# Minibinder design against a Georgenia Asp23/Gls24 family protein

The target is an Asp23/Gls24 family envelope stress response protein from Georgenia.

Target sequence: MAEQRGAVRVTDRVVERIARTAVLQVDGVAPEGSTTGAIGGALGRTYPRVDCTVAGDHVRVSVEIEMLWPASAARVAREVQEAVADQLGRYAGLRADTVHVLVARVAAAAQEPRRVQ

Starting binder sequence: HKPFEMFAEKEGDKLNIRLMESPKDYNNPLAYIIIDLKTSKILESGKVSQEELEKYASKEKINEFLESVFDVFGVSEKNREIIKKVFLQ

A model of the two together, with the target as the first chain:
């Protein structure tokens, strides 16, 4: 019906949602709405930030994350790359030839405050 | 030790590192630096007395966090020395 035209718009939103979900599942990535997320809101930046560019059955992905110390940046970045590529392959049928991961913020709390009171 | 939060964020060439009692104290930190990594210029910095800071975090814990931040953001040895002087001395 509108498959030739609609595939561009629907696929873009679905692709970004799949990638964002994959990023948030990795241990050491700060979830949305964390204590550090509250700081980010005050600073005008929230993480993760995901940008996907689809070309045919391939996708380029750029991700900016907040990492939770003391997690290893190398491990977190690798696991994000793997999770994003895997889930885009499984659920969108896309090959993620490139998944760039940038750790933009590092945060720690020695005594984690309660988020909901 | 009293509760605290540490955070670091890089935007362009500027690295912002803060140690705070809580997120609401972003503008009143226990220790902080904003440094231009390209020019090595400290744009802003501040620290309470060492005695007061140690009520929240040991020098060893602060150094551990700083080393992780330095590795994450690829901070030069020159800039590492500058940053450490602000937080550890």
């Amino acid at each position: 019906m509108a498959e030739q035209r609609g595939a561009v718009r629907v696929t873009d939103r679905v692709v970004e949602r799949i990638a964002r979900t994959a990023v948030l599942q990795v241990d050491g990535v700060a979830p949305e709405g964390s204590t550090t997320g509250a700081i980010g809101g005050a600073l005008g930046r929230t993480y993760p930030r995901v940008d996907c560019t689809v070309a045919g059955d391939h996708v380029r992905v750029s991700v900016e994350i907040e990492m939770l110390w003391p997690a290893s940046a190398a491990r977190v970045a690798r696991e994000v790359q793997e999770a994003v590529a895997d889930q885009l392959g499984r659920y969108a049928g896309l090959r993620a030839d490139t998944v760039h991961v940038l750790v933009a913020r590092v945060a720690a709390a020695a005594q984690e405050p309660r988020r909901v009171q | 030790h009293k509760p605290f939060e540490m955070f670091a964020e890089k935007e362009g060439d500027k690295l912002n590192i803060r140690l705070m009692e809580s997120p609401k104290d972003y503008n009143n930190p226990l220790a902080y630096i904003i440094i231009d990594l390209k020019t090595s210029k400290i744009l802003e910095s501040g620290k309470v007395s060492q005695e007061e800071l140690e009520k929240y975090a040991s020098k060893e814990k602060i150094n551990e966090f700083l080393e992780s931040v330095f590795d994450v953001f690829g901070v030069s040895e020159k800039n590492r020395e500058i940053i450490k002087k602000v937080f550890l001395q």

All structures and binding effects here are computational predictions, not experimental measurements.

Design 1. The binder mutation Pro3Ile is predicted to be tolerated, with little change. Pro3, in the N-terminal loop, has no consistent target contact, and isoleucine only grazes target Gln111, probably too lightly to matter. The starting binder remains the parent sequence, the best so far and the basis for the next mutation.

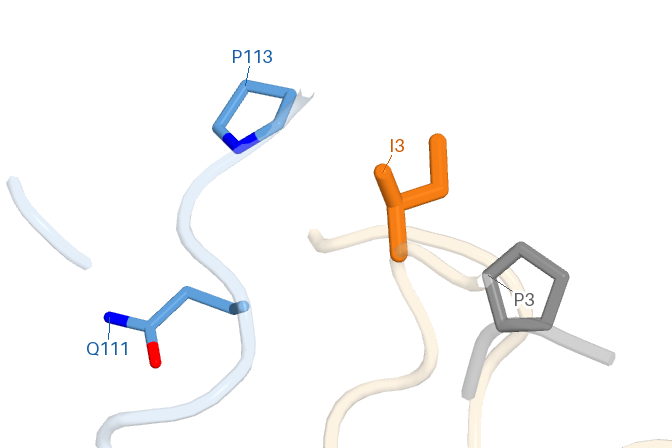
Pro3Ile near target Gln111 and Pro113, with the old side chain gray, the new one orange and target residues blue. Throughout, dashed lines are the polar contacts of just the one model drawn; the discussion ignores those that don't recur across predictions.

Design 2. With Val72Arg, predicted affinity decreases sharply. Val72, in the binder's second helix, rests against target Val103 and Val106, whereas the arginine variant cannot be placed reliably on the target. A long, charged side chain probably suits this hydrophobic patch poorly, and valine stays.

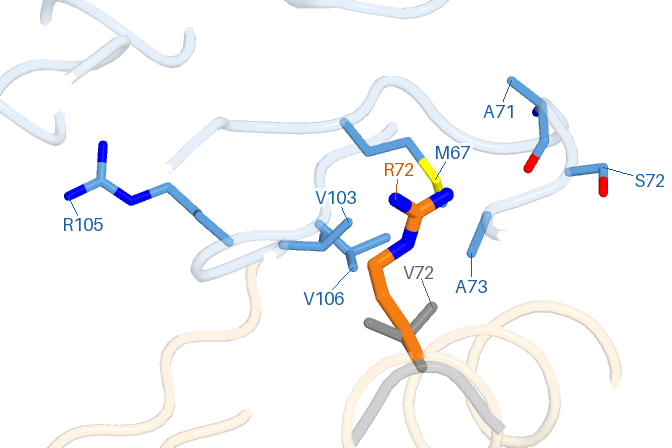
Val72Arg overlaid on the parent's pose, near target Val103, Arg105 and Val106.

Design 3. Ala8Gln is expected to be a much weaker binder and is discarded. Ala8, in the binder's first strand, forms a backbone hydrogen bond with target Val106, as paired β-strands do. With glutamine, the model finds no dependable binding arrangement, suggesting that the pairing leaves little room for a larger, polar side chain.

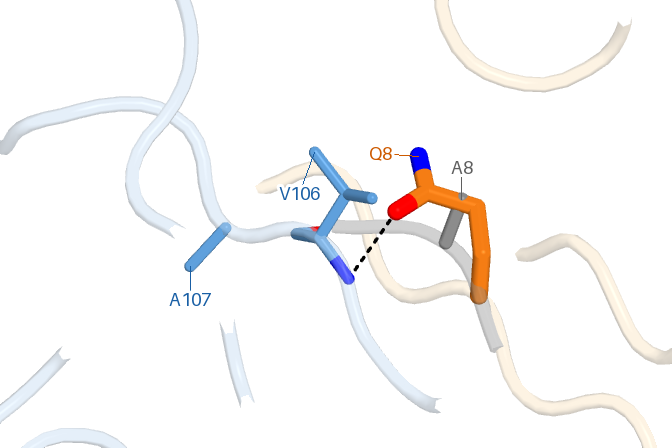
Ala8Gln beside target Val106 and Ala107.

Design 4. Met6Ala/Tyr26Phe scores about level with the parent sequence and is not kept. Binder position 6 retains its backbone hydrogen bond to target Ala108, which needs no particular side chain. In a binder loop, Phe26 meets target Ile39 and Leu43 just as tyrosine does, so the hydroxyl seems dispensable. Binder Phe65 loses contact with target Val106.

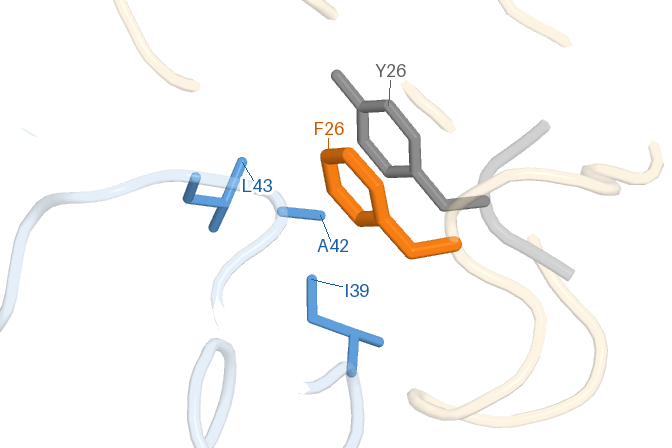
Tyr26Phe with target Ile39, Ala42 and Leu43.

Design 5. Phe7Leu/Ser68Lys is inferior by the score and is dropped. On the binder's first strand, Phe7 lies against target Leu43 and Arg105; leucine keeps Arg105 but trades Leu43 for Ile39. In the second helix, Lys68 replaces serine's hydrogen bond to target Trp69 with packing against Met67 and Trp69 and a hydrogen bond to the Ala71 backbone. Binder Val69 also loses target Val106. Either mutation could be responsible.

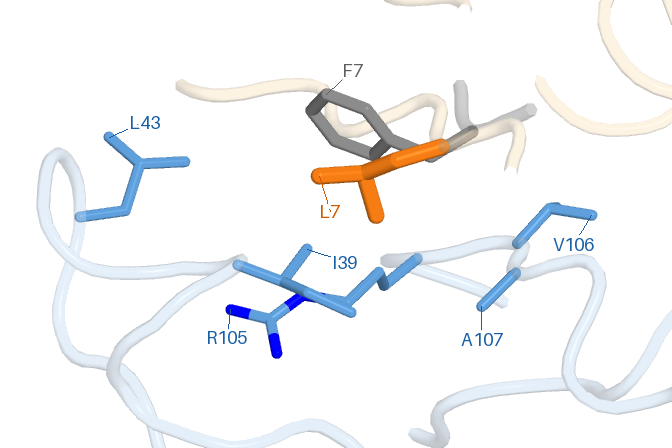
Phe7Leu among target Ile39, Leu43 and Arg105.

Design 6. Met6Val/Ser68Leu leaves predicted affinity essentially unchanged and is not adopted. Binder Val6 keeps the backbone bond and adds packing with target Trp69, Ala107 and Ala108. Binder Leu68 leans on that tryptophan instead of hydrogen bonding to it, and Phe4 reaches it too. These hydrophobic gains may be offset by binder Phe65 and Val69 losing target Val106.

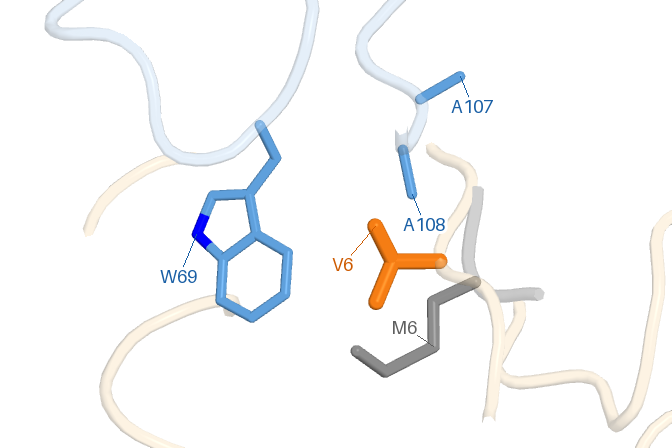
Met6Val near target Trp69, Ala107 and Ala108.

Design 7. Glu5His/Met6Ala is predicted to be advantageous and becomes the parent sequence. Binder His5 sits against target Ala109 as glutamate does, and Ala6 preserves the backbone bond to target Ala108. Binder Lys10 loses its backbone bond to target Ala104, and Phe65 loses target Val106. The contacts do not explain the gain, and neither mutation is tested alone.

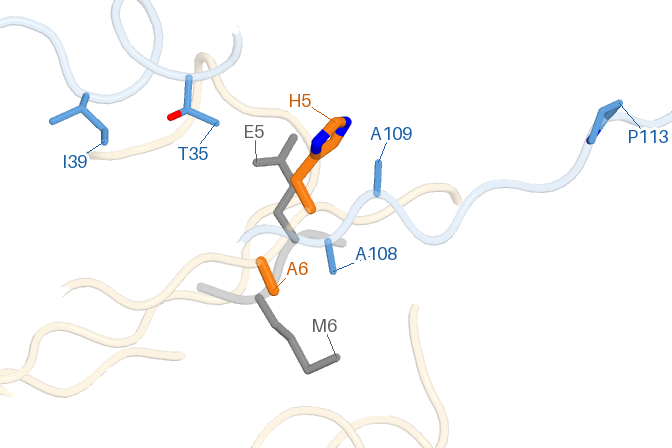
Glu5His/Met6Ala with target Ala108 and Ala109.

Design 8. Phe65Gln/Phe73Tyr is far less likely to bind, by the model, and is rejected. In the parent's second helix, Phe65 covers target Trp69 and Ala108, while Phe73 covers target Ala104 and Val106. The variant has no trustworthy bound structure. Both mutations bring polar groups to nonpolar contacts, a plausible cost, though their shares cannot be separated.

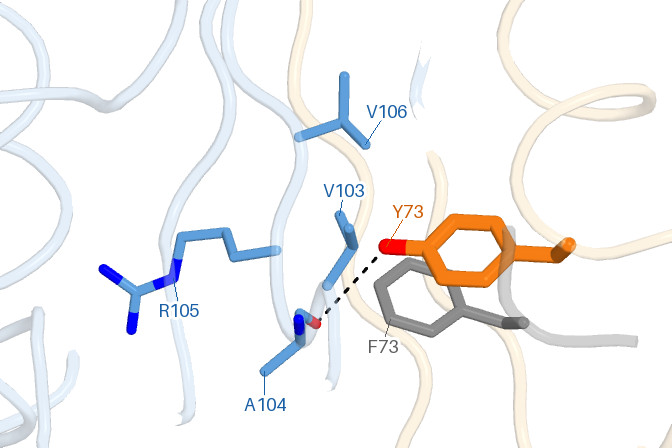
Phe73Tyr beside target Val103, Ala104, Arg105 and Val106.

Design 9. For Glu64Ile/Phe65Ile, predicted affinity falls steeply, and the parent sequence stands. Binder position 64 only brushes target Trp69 with either side chain. Ile65 still meets that tryptophan but no longer reaches target Ala108. Binder Ser68 gains packing with target Trp69, while Phe7 loses target Ile39 and Glu9 its hydrogen bond to target Tyr47. Together with design 8, this suggests that position 65 needs more than hydrophobicity, perhaps a broad ring, although both designs carry a second mutation.

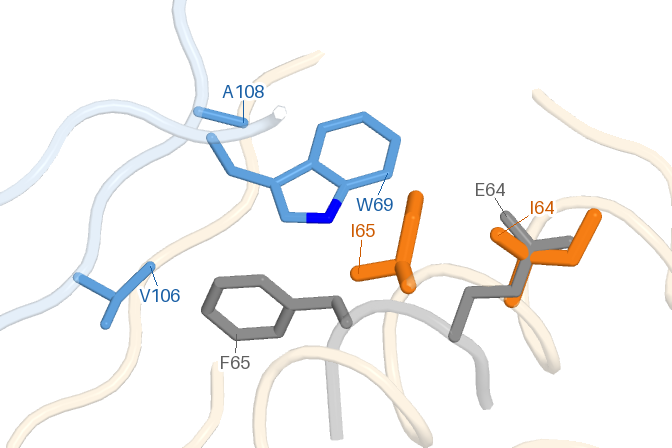
Glu64Ile/Phe65Ile near target Trp69, Val106 and Ala108.

Design 10. His5Ala/Lys24Glu is predicted to be tolerated, without improvement, and is not kept. Binder Ala5 only skims target Ala108 and Ala109, and the loop mutation removes Lys24's faint contact with target Ala38. Binder Glu11 loses its salt bridge to target Arg45, Pro3 loses target Gln111, and Phe65 loses target Ala108. Neither these contacts nor the histidine appears essential.

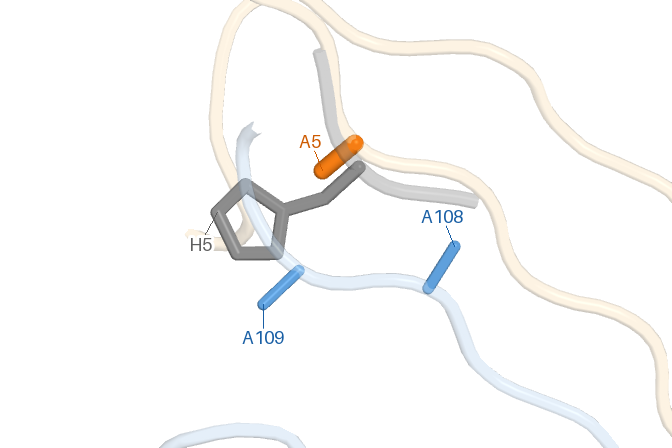
His5Ala beside target Ala108 and Ala109.

Design 11. Lys61Thr is expected to be a stronger binder and is the new parent sequence. In the binder's second helix, Lys61 lies against target Trp69, whereas threonine contacts target Glu112 and hydrogen bonds to it. Binder Ser58 also gains hydrogen bonds to Glu112, and the backbone of binder His1 gains one to target Gln111. The short hydroxyl side chain seems to help anchor the target's C-terminal loop in a polar network.

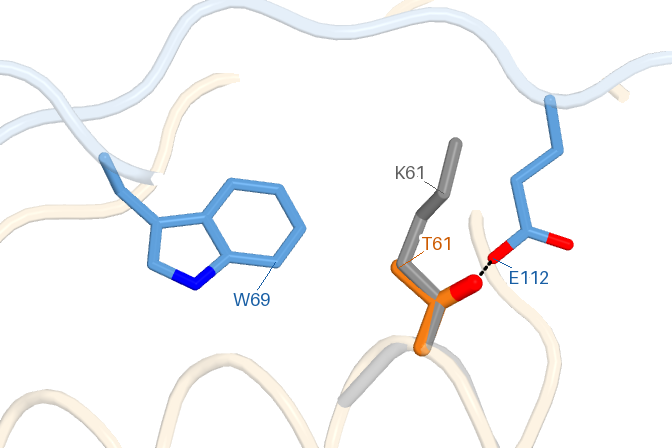
Lys61Thr with target Trp69 and Glu112, the earlier binder overlaid on the new pose.

Design 12. Lys2Thr/Phe7Asp is predicted to be damaging and is discarded. Binder position 2 stays in marginal contact with target Gln111. Binder Asp7 forms a salt bridge with target Arg105 and touches Ala107, but gives up phenylalanine's contacts with Thr35 and Leu43. Binder His1 and Ser58 each lose a hydrogen bond to target Glu112, and Pro3 loses target Gln111. The salt bridge probably cannot repay the lost packing; design 5 also loses target Leu43 and scores lower.

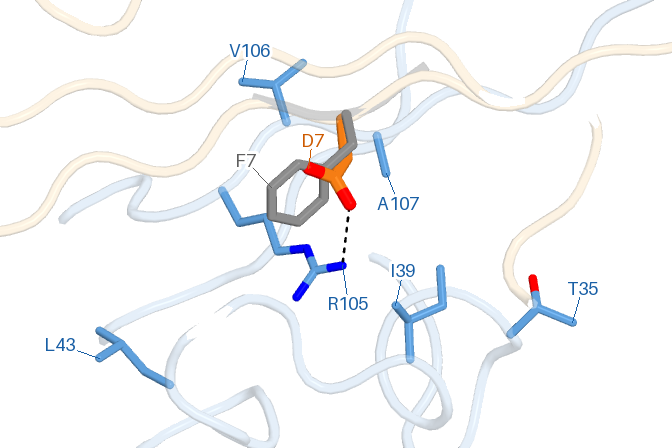
Phe7Asp among target Thr35, Leu43, Arg105 and Ala107.

Design 13. Predicted affinity decreases with Ala57Asn, so alanine stays. In a binder loop, Ala57 lightly touches target Glu112, while asparagine has no lasting target contact. Binder His1 loses its hold on target Gln111 and Glu112, although Phe4 gains target Trp69 and Ala108, and His5 gains target Ala110. The larger side chain may indirectly disturb the network around Glu112.

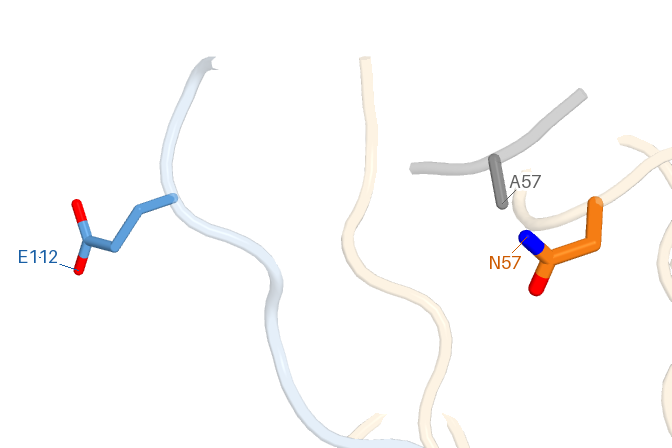
Ala57Asn near target Glu112.

Design 14. Ala6Tyr/Ala8Trp is greatly inferior by the score and is rejected. The two binder alanines form backbone hydrogen bonds with target Ala108 and Val106, but the variant yields no reliable complex. Bulky rings probably crowd the strand pairing. Position 6 accepts methionine and valine elsewhere, while position 8 already rejects glutamine, so tryptophan is the likelier cause, though it is not isolated.

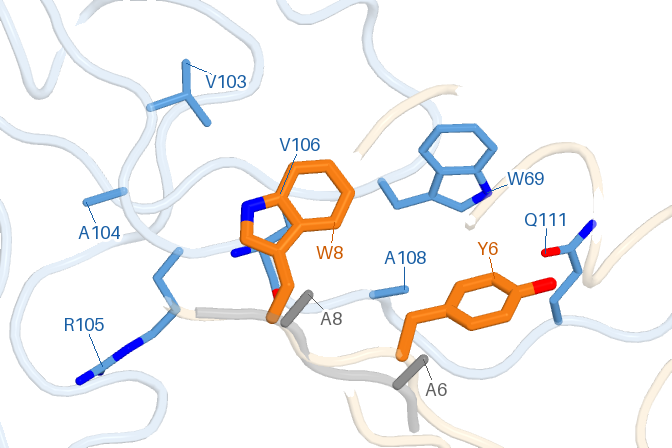
Ala6Tyr/Ala8Trp with target Trp69, Val106 and Ala108.

Design 15. Ser68Thr/Asp71Glu is more likely to bind, by the model, and takes over as the parent sequence. Binder Ser68 by now has only glancing contacts with target Met67, Trp69 and Ala71. Threonine, with both a hydroxyl and a methyl group, hydrogen bonds to that tryptophan and packs against it. Binder position 71 has no stable target contact in either form, while Phe65 loses target Ala108 and Val69 loses target Val106. Threonine is the more plausible contributor, but the mutations are only tested together.

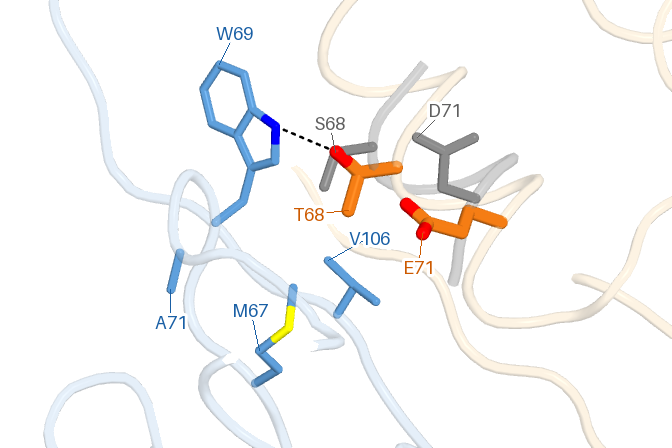
Ser68Thr/Asp71Glu near target Met67, Trp69 and Ala71.

Design 16. Phe4Leu/Tyr26Met is expected to be a far weaker binder and is dropped. Binder Phe4 lies against target Ala110 and shares a backbone hydrogen bond with it; leucine loses the bond and only grazes target residues 109 to 111. Binder Met26 meets target Ile39 instead of Ala42 and Leu43. Binder Phe7 shifts from target Leu43 to Ile39 and Ala107, and His1 and Pro3 lose packing with the target's C-terminal loop. Either missing ring could account for this rearrangement.

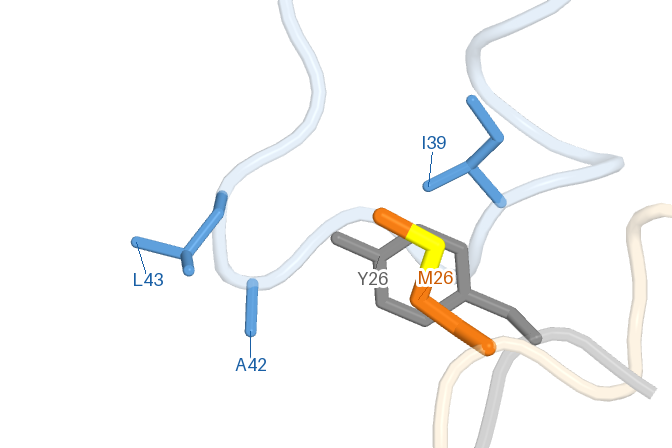
Tyr26Met with target Ile39, Ala42 and Leu43.

Design 17. Asp13Asn makes no appreciable difference to predicted affinity and is not carried forward. Neither side chain at this binder loop position engages the target, which probably explains why removing the charge matters so little.

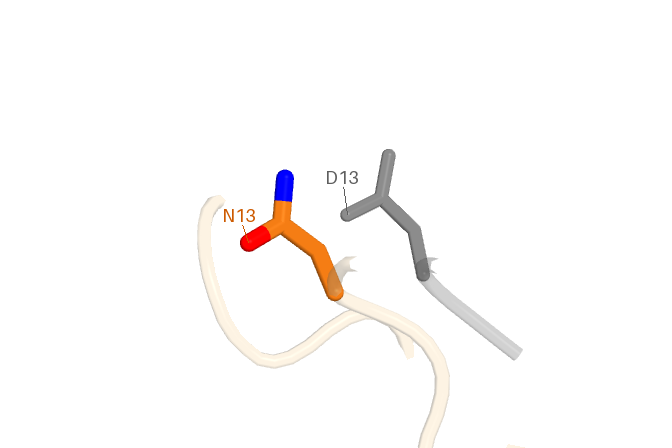
Asp13Asn, with no target residue close enough to be drawn.

Design 18. Lys2Gly/Phe4Leu is predicted to be severely damaging, and the parent sequence holds. Glycine removes binder Lys2's slight contact with target Gln111. Binder Leu4 again loses the backbone bond and packing with target Ala110, merely brushing Ala108. Binder His1 loses its backbone bond to target Gln111 and its packing with Glu112, and His5 loses target Ala109. Two large drops sharing Phe4Leu suggest that the ring steadies this end of the strand pairing, although glycine's flexibility may contribute.

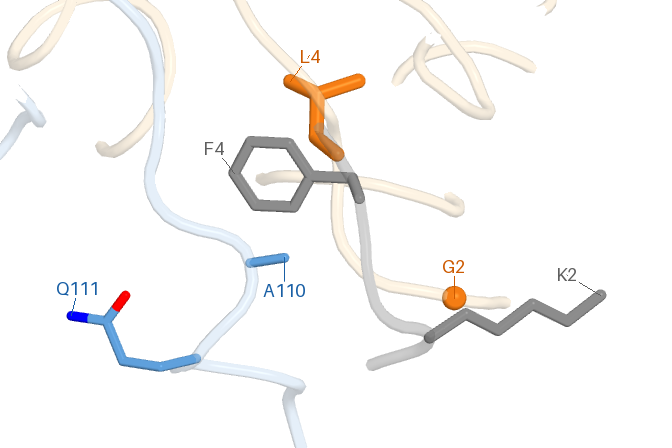
Lys2Gly/Phe4Leu beside target Ala110 and Gln111.

Design 19. His1Glu/Tyr26Phe is inferior by the score and is not kept. Binder His1 hydrogen bonds to target Gln111 and Glu112 and packs against the latter, whereas glutamate hardly reaches Glu112. Binder Ser58 loses its hydrogen bond to target Glu112, and Pro3 loses target Gln111. Binder Phe26 keeps target Leu43 and exchanges Ala42 for Ile39. Since Tyr26Phe is tolerated as part of design 4, repulsion between the two glutamates is the likelier explanation.

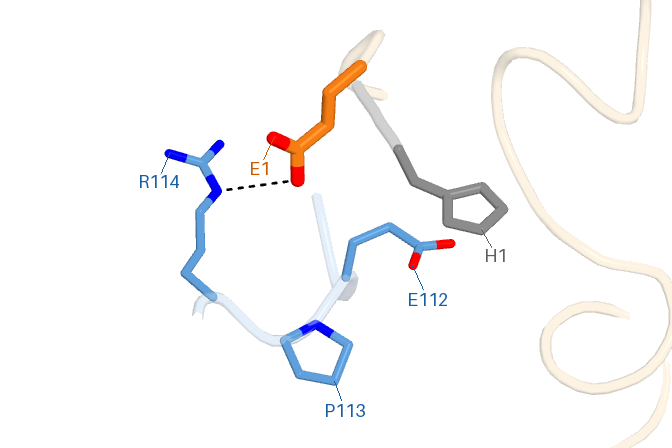
His1Glu near target Glu112, Pro113 and Arg114.

The best overall is design 15, carrying Glu5His/Met6Ala/Lys61Thr/Ser68Thr/Asp71Glu. It is expected to be a much stronger binder than the starting sequence, and its interface is predicted with confidence.

Final binder sequence: HKPFHAFAEKEGDKLNIRLMESPKDYNNPLAYIIIDLKTSKILESGKVSQEELEKYASKETINEFLETVFEVFGVSEKNREIIKKVFLQ

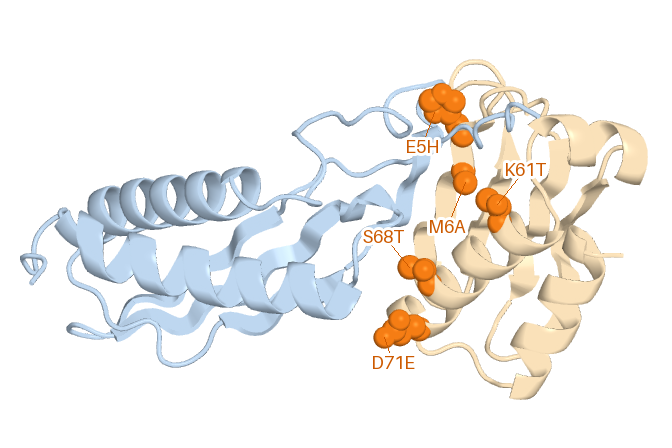
The final complex, with the target pale blue, the binder pale orange and side chains that differ from the start shown as orange spheres.

The predictions favor a binder strand whose positions 4, 6 and 8 pair through the backbone with target Ala110, Ala108 and Val106. Phenylalanine suits position 4, a small to medium nonpolar residue position 6, and alanine position 8. Aromatic rings at binder positions 7 and 26 cover target Leu43, while binder Glu9 engages target Arg105 and Tyr47.

Along the binder's second helix, the model favors Val72 and Phe73 over the hydrophobic patch around target Val106, with Phe65 and Thr68 against target Trp69. Target Glu112 is best served by hydrogen bond donors, here binder His1, Ser58 and Thr61, with a small residue at position 57.

The predictions argue against enlarging binder position 8 or putting arginine at 72. Less certainly, because the evidence comes from paired mutations, they also disfavor removing the rings at 4, 7, 26 and 65, adding polarity at 73, or placing an acid at position 1 beside target Glu112.